The starting design is an antibody Fv set against the U-box domain of putative U-box domain-containing protein 58 from Arabidopsis thaliana. All structures and outcomes here are computed predictions, with no experiment behind them.

Target sequence: QPPSSFFCPITQEVMKDPHFAADGFTYEAESIRKWLSTGHQTSPMTNLRLSHLTLVPNRALRSAIEELV

Starting design: VH: QITLKESGPTLVKPTQTLTLTCTFSGFSLSDDFVGVSWIRQPPGKALEWLASIYWNDVKRNNPSLKSRLTVTKDTSKNQVVLTMTNMDPVDTATYYCARSSLEAGSPGAFDIWGQGTLVTVSS VL: DIQMTQSPSSLSTSVGDRVTITCRASQDYRYRLAWYQQKPGKAPKLLIYALSNLQSGVASRFSGSGSGTDFTFTISSLQPEDVATYFCQQGSPLSYTFGQGTKLEIK

Predicted structure:
Amino acid sequence: QPPSSFFCPITQEVMKDPHFAADGFTYEAESIRKWLSTGHQTSPMTNLRLSHLTLVPNRALRSAIEELV
Amino acid sequence: QITLKESGPTLVKPTQTLTLTCTFSGFSLSDDFVGVSWIRQPPGKALEWLASIYWNDVKRNNPSLKSRLTVTKDTSKNQVVLTMTNMDPVDTATYYCARSSLEAGSPGAFDIWGQGTLVTVSS
Amino acid sequence: DIQMTQSPSSLSTSVGDRVTITCRASQDYRYRLAWYQQKPGKAPKLLIYALSNLQSGVASRFSGSGSGTDFTFTISSLQPEDVATYFCQQGSPLSYTFGQGTKLEIK
Repeated sequence: QPPSSFFCPITQEVMKDPHFAADGFTYEAESIRKWLSTGHQTSPMTNLRLSHLTLVPNRALRSAIEELV
Repeated sequence: QITLKESGPTLVKPTQTLTLTCTFSGFSLSDDFVGVSWIRQPPGKALEWLASIYWNDVKRNNPSLKSRLTVTKDTSKNQVVLTMTNMDPVDTATYYCARSSLEAGSPGAFDIWGQGTLVTVSS
Repeated sequence: DIQMTQSPSSLSTSVGDRVTITCRASQDYRYRLAWYQQKPGKAPKLLIYALSNLQSGVASRFSGSGSGTDFTFTISSLQPEDVATYFCQQGSPLSYTFGQGTKLEIK
């Protein structure tokens, strides 16, 4: 069973392309981009406004997820 | 106006399978970031989450009960169906369906609940 | 797999009093904590979501706070209509867990 940290808080699925958002949480890139592109500027985890909208690849988590396959 | 309503039998005998239907309006499971969940409450006791189904077809069952639970959806009918096998008197409870929606701004919470249906399991 | 332990299990106090109810998580927890009010014979009503956010239409005397494993729900000035059972809920990506509830009465 994959660790819960491997699951996207938006999609509830194991991430393929995990990215950090400004809130310090990691999301599936396509899903957090869709959330932001529809005009939302808040954290899907906290509902607090994000300080910026830049997403950064979470390379360590991606490597951990890939080892599970 | 968003509503959910539970329907199904109110009396079930031990070992039988319970099937409950949640019928909802004012939203669709084809809407992004939406889920419908089943939660039960034995009389005078705590709430217990049973199962969830989401817009993206993800299903989640409570691990303590997961072999007994099946959740499905029919998006065209705005329905979610819970099946729970091998019912026992300890499963007597009010069964609720409830919505979660990231778009509604309440992540990880159930913002709208059905009225609930009491299911009694006895011989 | 996060357990929520709520205290006290019941509380009797006077109109106008400050009410405090706590939940403790079995492990360090994310910010998706919610608080509900449930009156006899009725479905739960969401009051607080994501730790401290007040649900629309909910009176401002209700609030939530906390960090780590310890979370607090407060009614700043108890009103007669607040007689109910209150409970917390965590919403991790894999599961939802509820506290056992606190029955609030007016003496």

Binder residues carry H: for the heavy chain or L: for the light chain, and target residues have no prefix. Numbering is sequential along each chain.

The site consists mostly of loops. H:F33 in CDR-H1 lies against I10 and the helical residues K34 and W35, while H:D32 forms a salt bridge with K34. In CDR-H3, H:L102 meets I10, W35 and P44, and H:E103 hydrogen-bonds to H40. CDR-H2 follows the stretch from I10 to E13. The light chain covers F25 and M45 to N47, and its CDR-L3 rests on S4 and F7.

Round 1 tries H:Y54R/H:E103S, which leaves predicted binding about the same. In CDR-H2, arginine keeps the tyrosine's contact with Q12 and adds a hydrogen bond to the I10 backbone. The short serine gives up the glutamate's bond to H40 and only grazes H40 and W35. A gain and a loss may cancel, or neither may matter much. The starting design remains the current lead.

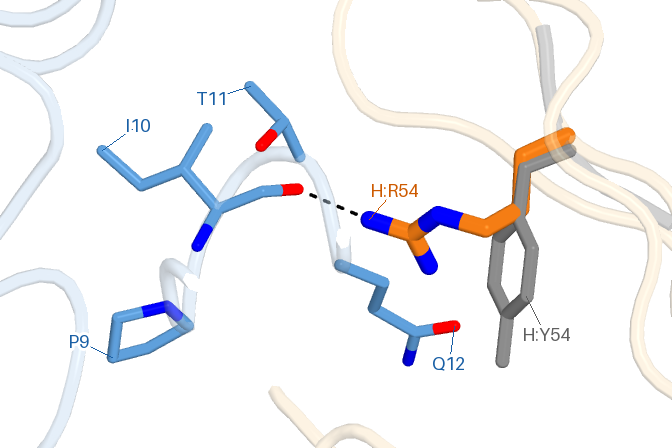
H:Y54R beside P9, I10, T11 and Q12, with the old side chain gray, the new one orange and target residues blue. Each close-up shows one of several predicted models, with close polar atoms joined by dashes; the text follows the consensus of the predictions, so the two can differ.

Round 2, H:N56K, is expected to make little difference and is set aside. The CDR-H2 asparagine hydrogen-bonds to the T11 backbone, whereas the longer lysine simply leans on T11. Elsewhere, H:E103 loses its bond to H40 and L:Y29 gains one to S4. The bond to T11 appears replaceable.

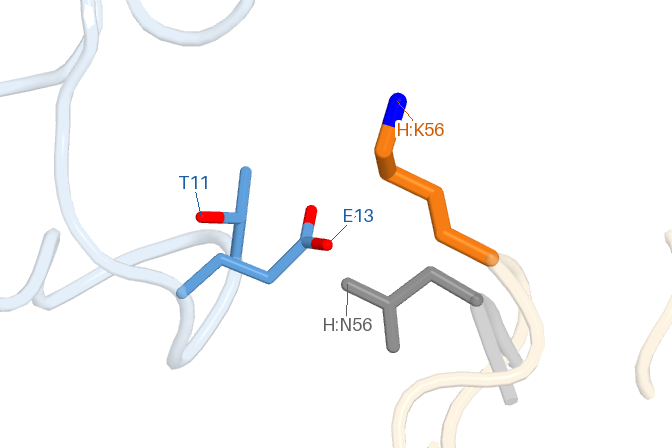
H:N56K with target residues T11 and E13.

In round 3, L:N53Y makes binding neither more nor less likely, by the model. This CDR-L2 position trades a hydrogen bond to the T46 backbone for ring contacts with N47 and L48, and L:Y49 stops bonding to N47. The added surface may just offset the lost polar contacts. Asparagine stays.

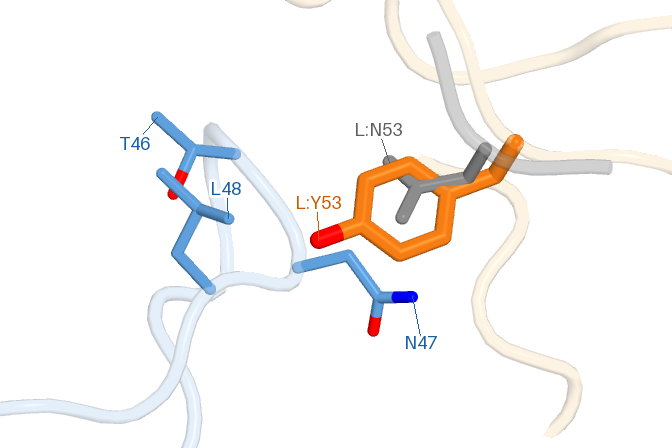
L:N53Y near target residues T46, N47 and L48.

Round 4 pairs H:L102I/L:Y29E, with no real change in the prediction. Isoleucine, a hydrophobic isomer of leucine, touches the same I10, W35 and P44. At L:29 in CDR-L1, neither tyrosine nor glutamate holds a lasting contact here. Such similar contacts fit the even result, and the pair is not kept.

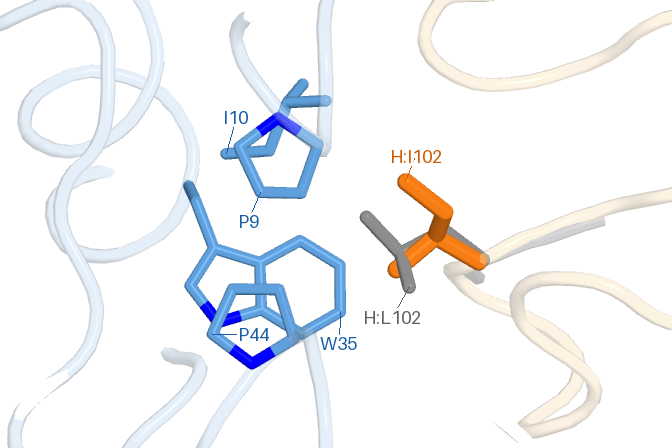
H:L102I among target residues P9, I10, W35 and P44.

Round 5, H:L102Y, is expected to hurt badly and is dropped. Tyrosine retains the leucine's contacts with I10, W35 and P44 and even adds hydrogen bonds to the backbone of P9 and I10, so the contacts alone do not explain the loss. One possibility is that a large, rigid ring with a polar tip fits this hydrophobic spot poorly.

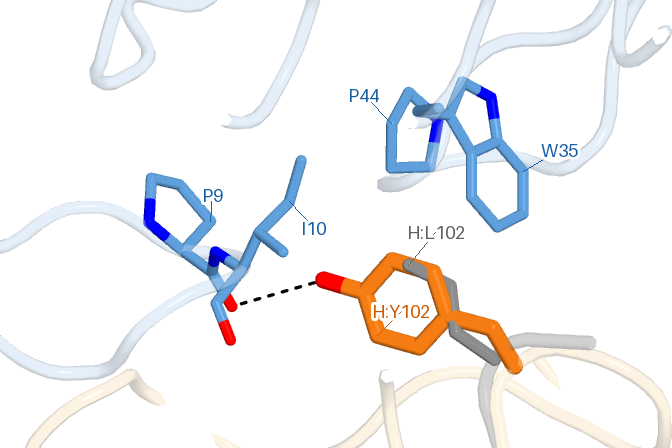
H:L102Y among target residues P9, I10, W35 and P44.

Round 6 introduces H:Y54N/L:L33F, and by the model the design is more likely to bind. Where tyrosine only rests against Q12, asparagine hydrogen-bonds to it, a natural pairing of amides that can each donate and accept. The L:P93 backbone also gains a bond to Q12, and L:Y29 one to S4. L:33 in CDR-L1 makes no stable target contact before or after, though phenylalanine could influence the loop's shape. Neither mutation can be credited alone, and both enter the current lead.

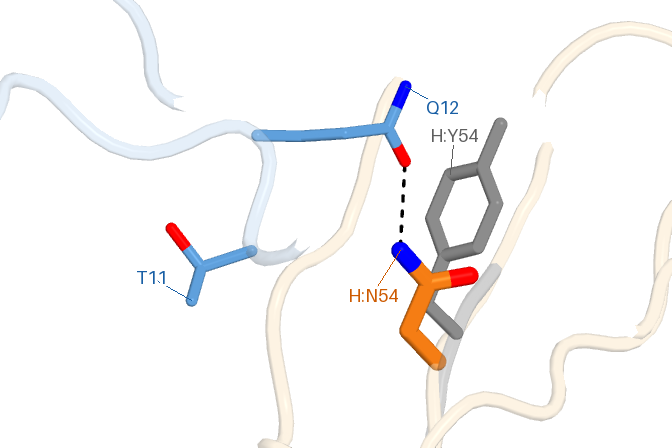
H:Y54N beside target residues T11 and Q12.

Round 7, L:Y49S, is expected to help slightly. The framework tyrosine touches N47 and hydrogen-bonds to it, while serine has no lasting hold on the target. H:E103 gains contact with H40, but H:L102 loses P44 and L:N53 loses its bond to the T46 backbone. These contacts offer no clear reason for the gain; perhaps removing the ring lets the interface settle differently. The mutation is carried forward.

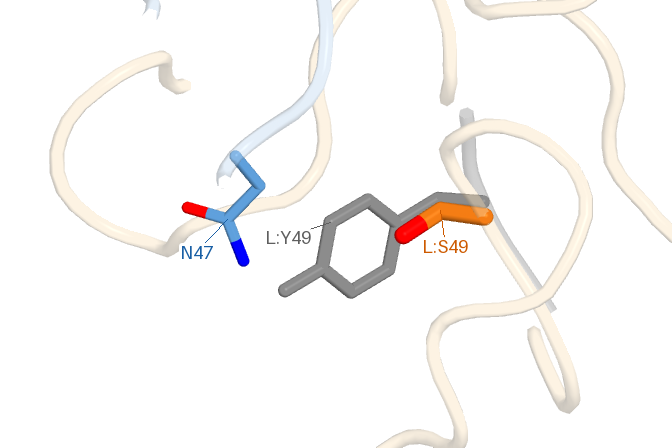
L:Y49S with target residue N47.

With H:F33S in round 8, the model finds binding far less likely. Phenylalanine spans I10, K34 and W35, whereas serine merely brushes I10. The ring probably matters because it covers a nonpolar patch formed by the isoleucine, the tryptophan and the lysine's hydrocarbon stem, which a small polar side chain cannot do. Phenylalanine stays.

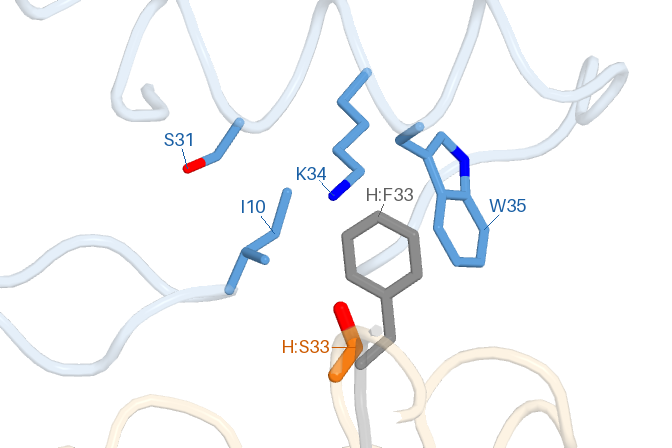
H:F33S with target residues I10, S31, K34 and W35.

Round 9 combines H:V58K/H:L102A, which is expected to hurt greatly and is discarded. In CDR-H2, lysine keeps the valine's contact with E13 and extends to Q12, but forms no salt bridge. Alanine still touches W35 but loses the leucine's contact with I10. Uncovering I10 is a plausible cause, echoing round 8, although the lysine may share the blame.

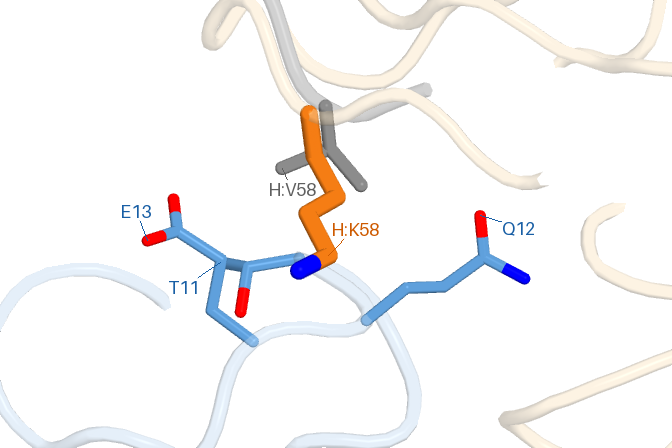
H:V58K near target residues T11, Q12 and E13.

Round 10 tests H:W55S, and the prediction holds level. The CDR-H2 tryptophan's contact with I10 disappears, and serine supplies nothing in its place. Nearby, H:N54 takes over from H:N56 in bonding to the T11 backbone. It seems that not every contact with I10 matters equally. The current lead is unchanged.

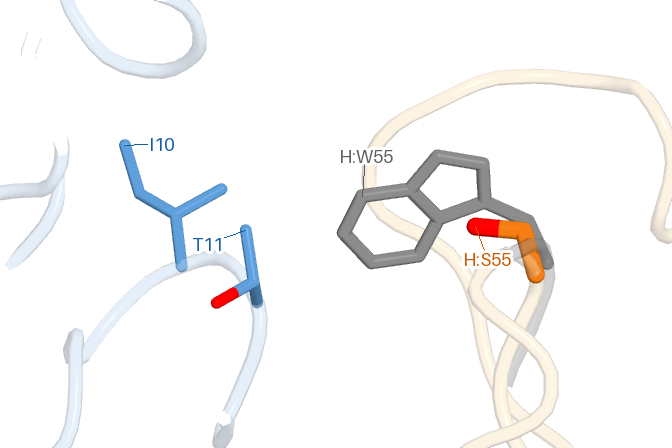
H:W55S beside target residues I10 and T11.

In round 11, L:P93N is predicted to be roughly neutral. Like proline, asparagine at this CDR-L3 position touches F7 and bonds to Q12 through its own backbone. It adds hydrogen bonds to the backbone of S4 and F7, while L:Y29 loses its bond to S4. New polar contacts may only repay the cost of shedding water. Proline is retained.

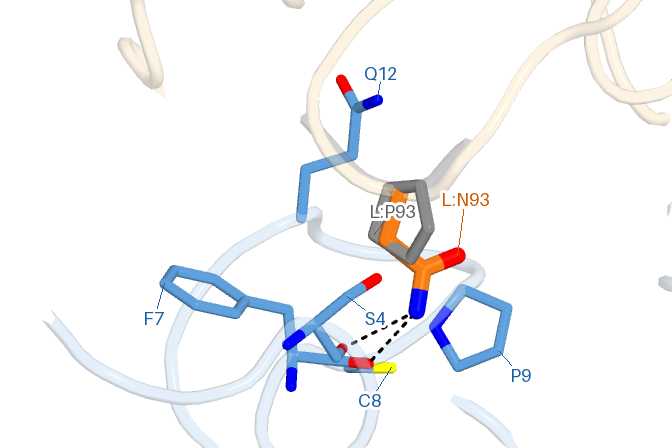
L:P93N with target residues S4, F7, P9 and Q12.

Round 12, L:L94K, is expected neither to help nor to hurt. In the current lead this CDR-L3 leucine lies on Q1 and F7; lysine exchanges those contacts for a hydrogen bond to the P2 backbone. The start of the target chain appears to tolerate either chemistry. The mutation is not kept.

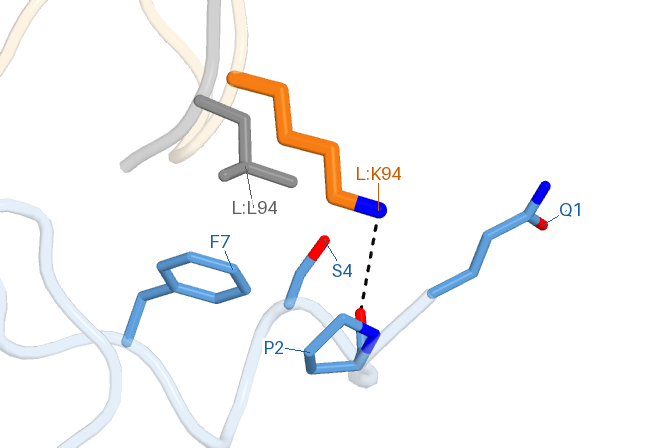
L:L94K near target residues Q1, P2, S4 and F7.

Round 13 makes H:L102I alone, and binding becomes slightly more likely, by the model. Leucine now touches only I10 and W35, and isoleucine restores contact with P44. L:N53 also gains a bond to N47. Branching nearer the backbone may suit this space without adding bulk. The even result in round 4 could reflect leucine already reaching P44 there, or the accompanying L:Y29E. Isoleucine joins the current lead.

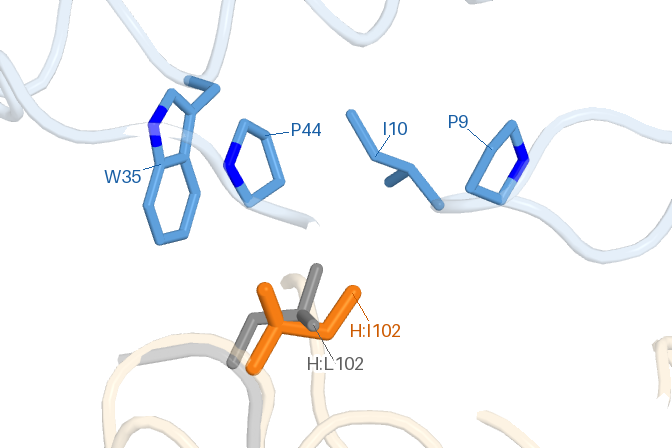
H:L102I with target residues P9, I10, W35 and P44.

Round 14 brings H:S101N/L:Y29E, and predicted binding hardly moves. H:101 in CDR-H3 has no persistent target contact as serine or asparagine. L:Y29 lies against S4 and hydrogen-bonds to it, while glutamate scarcely reaches it, suggesting that this contact contributes little. Neither mutation is adopted.

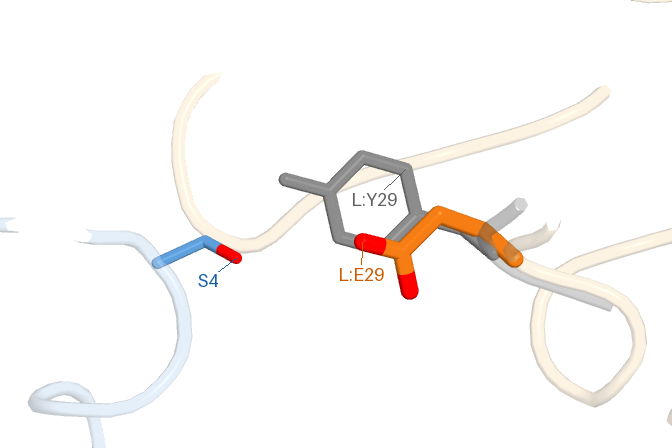
L:Y29E beside target residue S4.

In round 15, L:G91A leaves the design about as likely to bind, by the model. Neither residue at this CDR-L3 position steadily engages the target. L:R32 shifts its hydrogen bonding from the backbone of P9 to that of P44 and M45, while L:Y29 and L:N53 lose their bonds to S4 and N47. The added methyl seems to rearrange contacts without net benefit, and glycine stays.

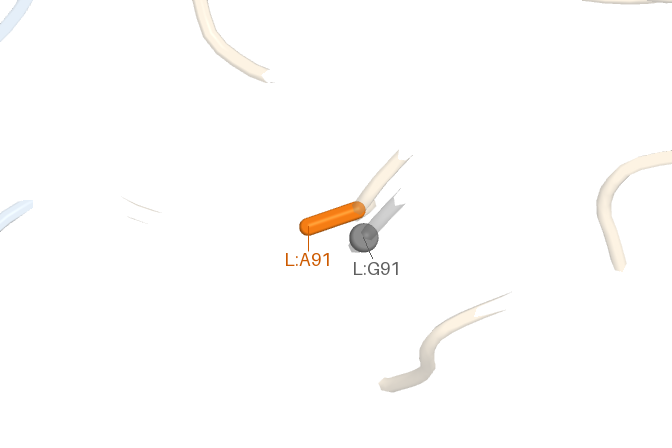
L:G91A, with no target residue close enough to draw.

Round 16, L:P93F, is expected to have little effect. Proline touches S4 and F7, while phenylalanine lies on F7 and P9 and loses the backbone bond to Q12. H:N54 also lets go of Q12 as L:R32 picks it up. Aromatic packing may compensate for the lost hydrogen bonds. The current lead stands.

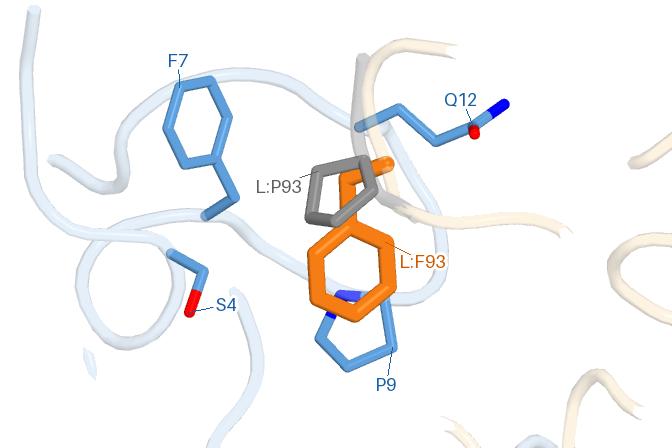
L:P93F among target residues S4, F7, P9 and Q12.

The best design is the lead from round 13, carrying H:Y54N/H:L102I/L:L33F/L:Y49S. By the model it is far more likely to bind than the starting design, and its interface is predicted with confidence.

Final design: VH: QITLKESGPTLVKPTQTLTLTCTFSGFSLSDDFVGVSWIRQPPGKALEWLASINWNDVKRNNPSLKSRLTVTKDTSKNQVVLTMTNMDPVDTATYYCARSSIEAGSPGAFDIWGQGTLVTVSS VL: DIQMTQSPSSLSTSVGDRVTITCRASQDYRYRFAWYQQKPGKAPKLLISALSNLQSGVASRFSGSGSGTDFTFTISSLQPEDVATYFCQQGSPLSYTFGQGTKLEIK

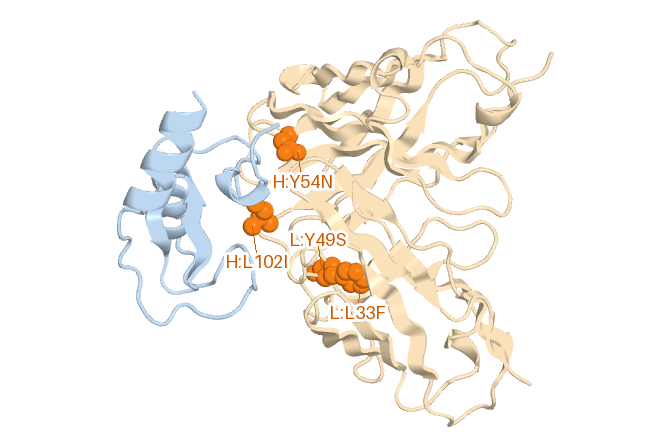
The whole final complex, with the target pale blue, the binder pale orange and side chains that differ from the start as orange spheres.

The predictions favor, above all, well-fitted hydrophobic cover over I10, W35 and P44. That means keeping the aromatic ring at H:33 and a medium-sized aliphatic side chain at H:102, with isoleucine slightly ahead of leucine in the final setting. They argue against serine at H:33 and tyrosine at H:102, and probably against alanine there, though it is tested only alongside H:V58K.

Around that core, they favor a compact amide at H:54 facing Q12, together with phenylalanine at L:33, and mildly prefer a small serine to tyrosine at L:49. The salt bridge from H:D32 to K34 and the bond from H:R60 to the Q12 backbone are present in the final model, but neither binder residue is mutated, so their worth is untested. H:55, H:56, L:53, L:93 and L:94 each tolerate a quite different side chain, and added hydrogen bonds alone do not reliably improve the prediction. The main thing to avoid is giving up the hydrophobic fit at H:33 and H:102, even in exchange for new polar contacts.